# Exploring a minibinder's interface with a bacterial DUF1579 domain-containing protein

Target sequence: MNPIETLAACAGTWSGPSTLQDPINNVAEESASTLVVTPVLGGRFVRMDYTWAYQGKPQEGSLLVGFDPKANTLSAQLIDTWHVGYGVMAFTGSPGADRTLTVRGSYAAPPGPDWGWRIDVAPGDGTLRITHYNVWPEGKEDLAVDSLYTRA

Starting binder sequence: MSLEEHKRELRKARAEQERIIGKLRRGENVEETRKLAKRVFRRVFNMATEFGMSPLTLMAAALMFNRAVDEGKLDEALYVFNSVVDKELAR

The target site includes aromatic residues on strands (Y107, W115, W117, W136) and loop residues such as P23, I24, W82, H83 and E138. The binder meets it mainly through helix 3, assisted by helices 2 and 4. All structures and binding effects here are computed, not measured, and may be mistaken.

Edited positions always belong to the binder. Each variant is made from and compared with the baseline, the best design so far.

## Variant 1

What happens with R to L at position 42, in helix 2, and L to V at position 63, in helix 3?

Result: The modelled interaction gets much weaker, so the start remains the baseline. Position 42 keeps target I24 but loses N25, while the shorter valine keeps target W115 and W136 but loses P23. Either edit could contribute.

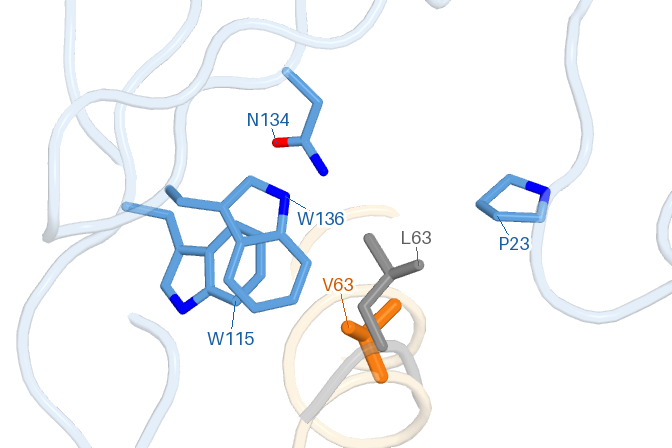
L to V at position 63 is shown near target P23, W115 and W136, with the old side chain gray, the new one orange and target residues blue. Here and below, any dashes link polar atoms that lie close in one sampled model; the text counts only contacts that most of the models share.

## Variant 2

How does helix 3 respond to A to I at position 60 and L to N at position 63?

Result: The pair greatly weakens the modelled interaction and is dropped. In the baseline, binder A60 rests against target Y107 and W115, and binder L63 against target P23, W115 and W136. Added bulk or polarity may disturb this packing, but the variant cannot be placed reliably, so its contacts are unknown.

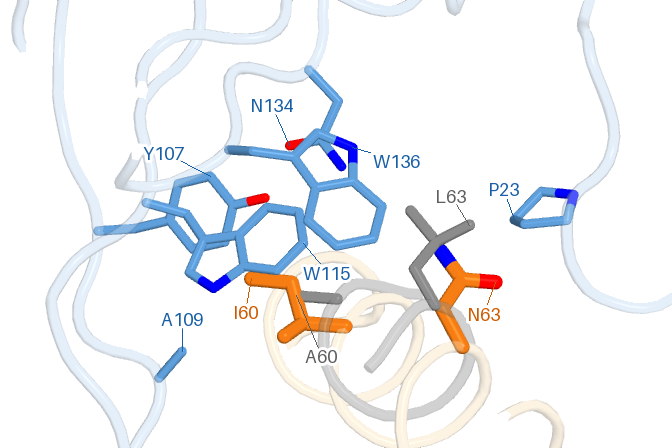
A to I at position 60 and L to N at position 63 appear with target Y107, W115 and W136.

## Variant 3

What does S to L at position 54, in the loop before helix 3, do?

Result: The modelled interaction is about the same, and the baseline stands. Serine's hydrogen bond to the backbone of target H83 gives way to nonpolar contact with target V84, possibly an even trade.

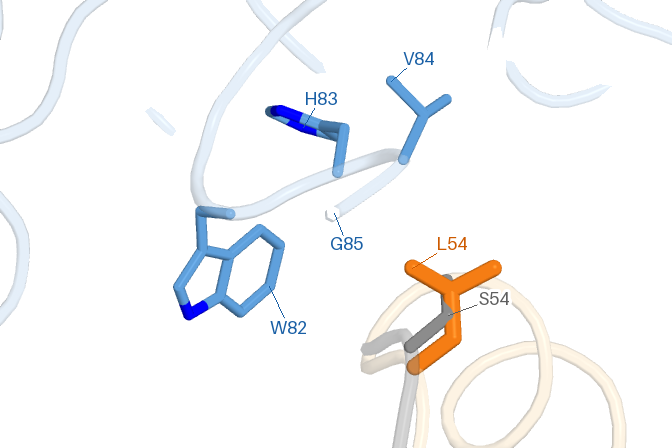
S to L at position 54 is shown beside target H83 and V84.

## Variant 4

What follows from P to G at position 55, at the start of helix 3?

Result: The modelled interaction gets stronger, and this variant becomes the baseline. Proline rests against target W82, whereas glycine forms a backbone-to-backbone hydrogen bond with it. Binder L56 gains a similar bond to target H83, while binder F45 and L63 reach target W82 and I24, respectively. Removing proline's ring frees a backbone NH and probably lets the two main chains align.

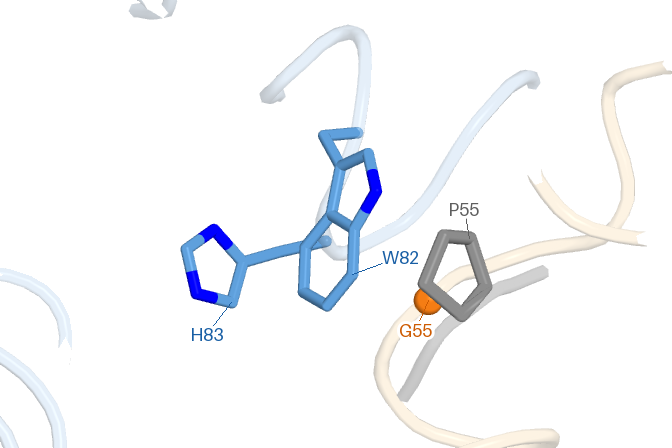
P to G at position 55 appears with target W82 and H83.

## Variant 5

How does L to W at position 63 fare?

Result: The modelled interaction becomes far weaker, so leucine stays. Tryptophan still touches target P23, W115 and W136, but both it and binder M59 lose target I24. The large ring may fit poorly enough to shift the helix, despite new contacts elsewhere.

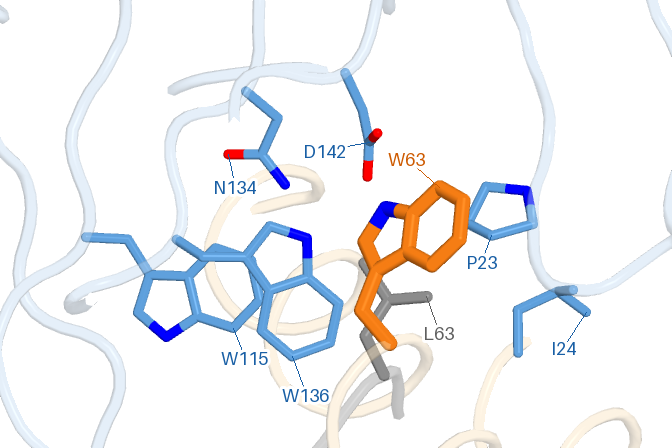
L to W at position 63 is shown among target P23, I24, W115 and W136.

## Variant 6

What is the effect of L to E at position 56, early in helix 3?

Result: It weakens the modelled interaction and is not kept. Glutamate retains leucine's contacts with target H83, Y107 and W117, adding a hydrogen bond to H83 and contact with M89. Burying a charge among these largely nonpolar groups probably costs more than the additions return.

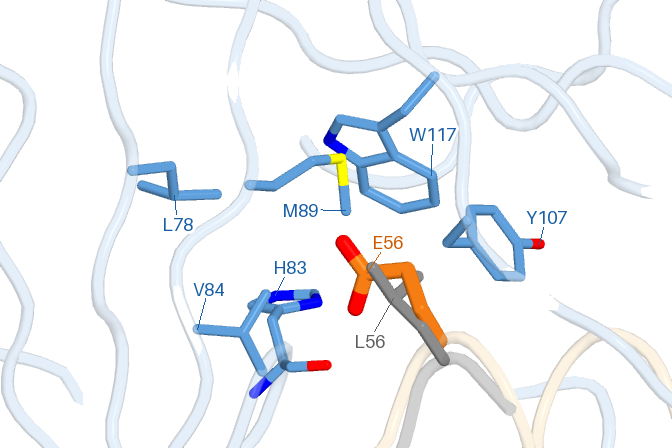
L to E at position 56 appears with target H83, M89, Y107 and W117.

## Variant 7

What about F to Y at position 45, in helix 2, with L to Y at position 56?

Result: The modelled interaction gets weaker, leaving the baseline in place. Position 45 keeps target I24 but loses W82. Binder Y56 gains target V84 and M89 but loses W117, and its neighbours S54 and T57 lose hydrogen bonds to the target backbone. The ring at 56 may be awkward, though the two edits' effects cannot be separated.

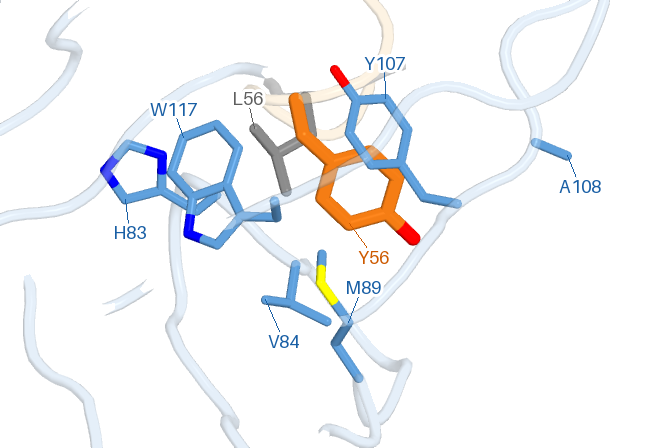
L to Y at position 56 is shown with target V84, M89, Y107 and W117.

## Variant 8

Where does L to G at position 63 lead?

Result: The modelled interaction weakens, and the edit is set aside. Leucine's packing against target P23, I24, W115 and W136 shrinks to a glancing touch on W136, which probably accounts for the loss. The contacts do not explain why glycine costs less than tryptophan.

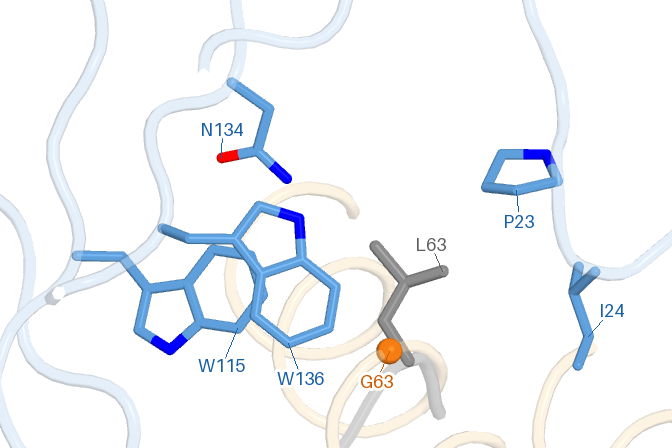
L to G at position 63 appears with target P23, I24, W115 and W136.

## Variant 9

How does L to K at position 56 compare?

Result: Lysine gives a weaker modelled interaction, so the baseline holds. It reaches target M89 but loses W117, and binder S54 and T57 lose their hydrogen bonds to the target backbone. Together with glutamate, this suggests that the pocket disfavors either charge.

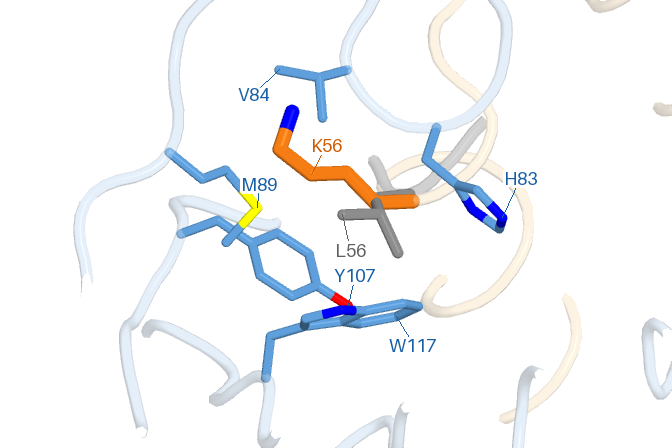
L to K at position 56 is shown near target H83, M89, Y107 and W117.

## Variant 10

What does A to I at position 62, in helix 3, change?

Result: The modelled interaction gets weaker, and alanine is retained. Both side chains touch target I24, but with isoleucine present, binder L63 loses that residue. Branching close to the backbone may disturb the neighbouring packing.

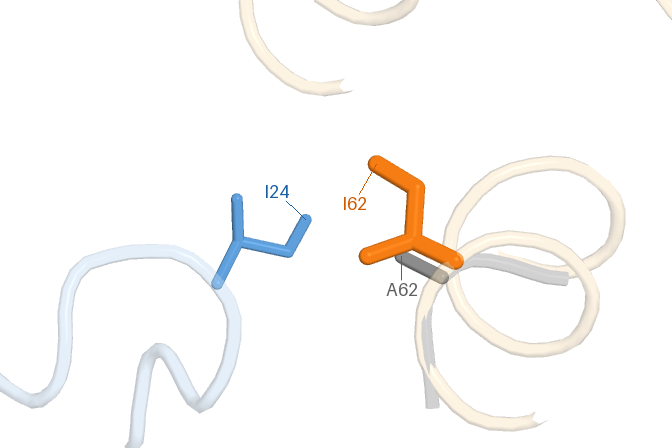
A to I at position 62 appears beside target I24.

## Variant 11

And A to W at position 62?

Result: The modelled interaction is essentially unchanged, and the baseline stays. Tryptophan adds target P23 to the I24 contact, perhaps offsetting losses elsewhere. Binder L63 loses target I24 here too, so neither that loss nor size alone explains isoleucine's result.

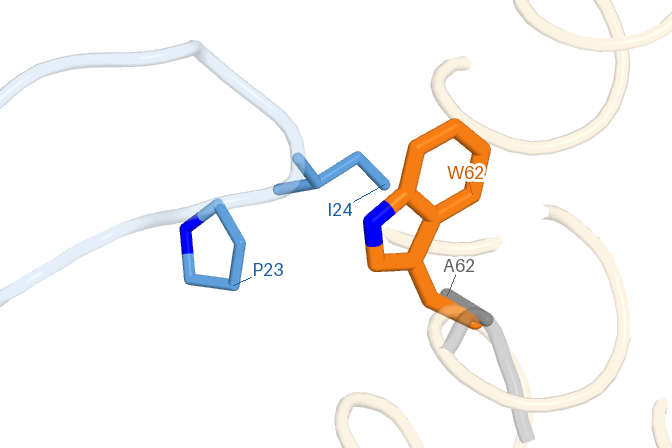
A to W at position 62 is shown with target P23 and I24.

## Variant 12

What comes of R to K at position 67, in helix 3?

Result: The modelled interaction holds about level, and arginine stays. Both residues lie against target W136 and form a salt bridge with target E138, so either long, positive side chain seems to serve.

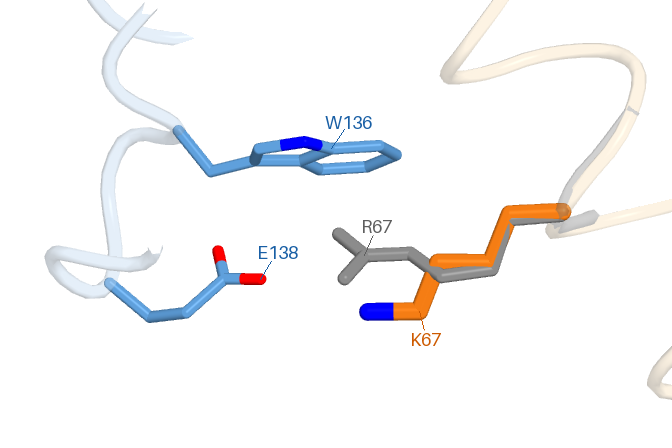
R to K at position 67 appears with target W136 and E138.

## Variant 13

How do M to L at position 59 and A to K at position 60, both in helix 3, perform?

Result: There is little change in the modelled interaction, and neither edit is carried forward. Position 59 keeps target P23 and trades I24 for W82. Lysine retains alanine's packing and hydrogen-bonds to the backbone of target A109, P111 and P113. Binder S54 and T57 lose their hydrogen bonds, however, so gains and losses may cancel.

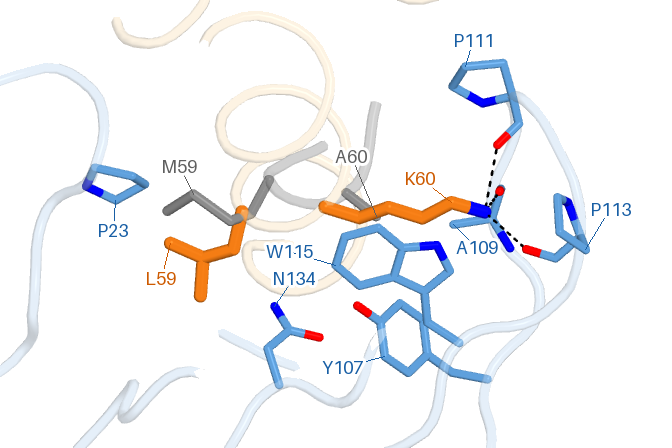
M to L at position 59 and A to K at position 60 are shown with target P23, A109, P111 and P113.

## Variant 14

What does L to V at position 63 do on its own?

Result: The modelled interaction gets much weaker, so leucine remains. Valine keeps target P23, W115 and W136 but loses I24, and binder R67 loses its salt bridge to target E138. Since glycine does less harm, valine's branched shape may matter more than its shorter reach.

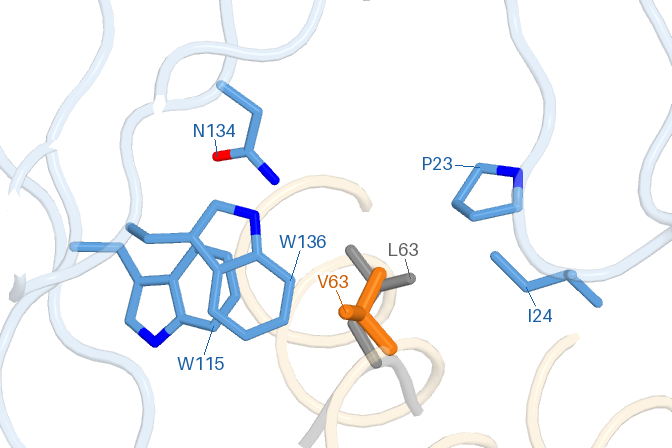
L to V at position 63 appears among target P23, I24, W115 and W136.

## Variant 15

How does L to M at position 56 turn out?

Result: Methionine strengthens the modelled interaction and joins G55 in the baseline. It keeps target H83, Y107 and W117, reaches M89, and adds a hydrogen bond from its backbone to Y107. Lysine and tyrosine make those additions too, but lose W117. A flexible, uncharged chain plausibly fills the pocket without that sacrifice or glutamate's buried charge.

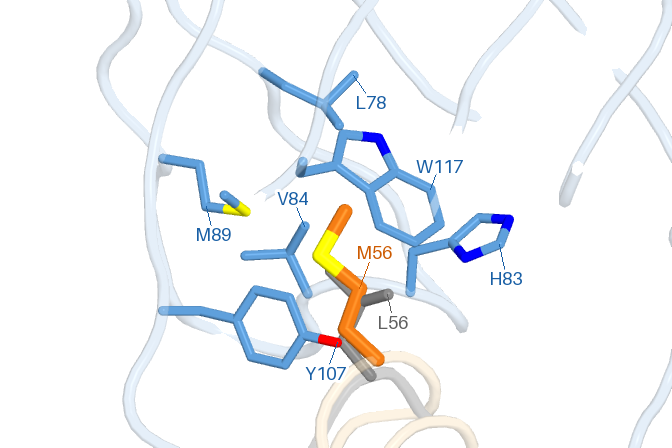
L to M at position 56 is shown with target H83, M89, Y107 and W117.

## Variant 16

What happens with R to G at position 42, in helix 2, and L to A at position 58, in helix 3?

Result: The modelled interaction gets stronger, and both edits enter the baseline. Arginine's packing against target I24 and N25 dwindles to a faint contact with I24, while alanine settles against I24, which leucine only grazes. Binder M59 regains target I24, and binder N66 hydrogen-bonds to target N26, although binder F41, F45 and T49 lose contacts. Smaller side chains may let helix 3 sit closer, but neither edit can be credited alone.

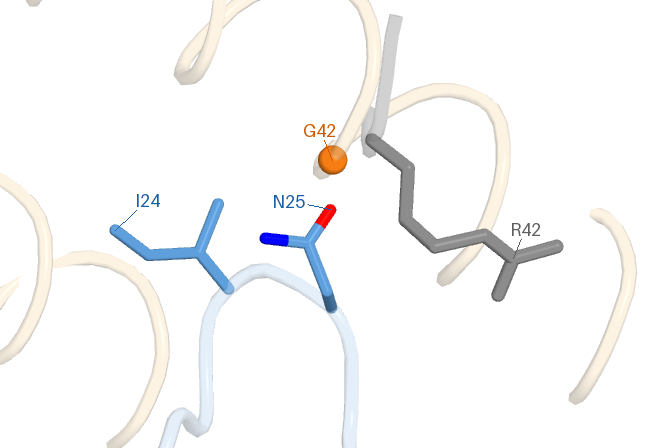
R to G at position 42 appears beside target I24 and N25.

## Which design comes out best?

Variant 16, carrying G42, G55, M56 and A58, has a far stronger modelled interaction than the start, and its interface is predicted with confidence.

Final binder sequence: MSLEEHKRELRKARAEQERIIGKLRRGENVEETRKLAKRVFGRVFNMATEFGMSGMTAMAAALMFNRAVDEGKLDEALYVFNSVVDKELAR

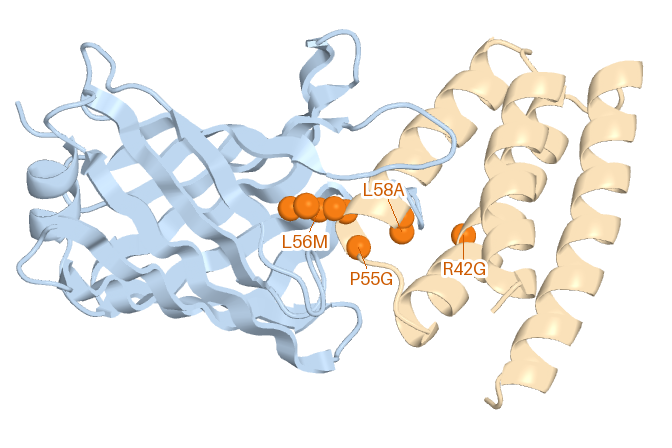
The whole final complex shows the target in pale blue and the binder in pale orange, with side chains that differ from the start as orange spheres.

## What does this target want from a binder?

The predictions favor an interface carried by helix 3. At its start, glycine at 55 allows backbone hydrogen bonding to target W82 and H83, and flexible, nonpolar methionine at 56 reaches target M89, Y107 and W117. Further along, leucine at 63 suits target P23, W115 and W136 better than any alternative tried.

Around these, binder M59 and A60 supply nonpolar packing, and arginine or lysine at 67 pairs with target E138. Small residues at 42 and 58 are favored as a pair near target I24. Position 54 accepts serine or leucine, and 62 accepts alanine or tryptophan.

The predictions argue against proline at 55, either charge at 56, isoleucine at 62, and glycine or especially valine or tryptophan at 63. Extra contacts appear to help only when the side chain's shape and polarity also suit the site.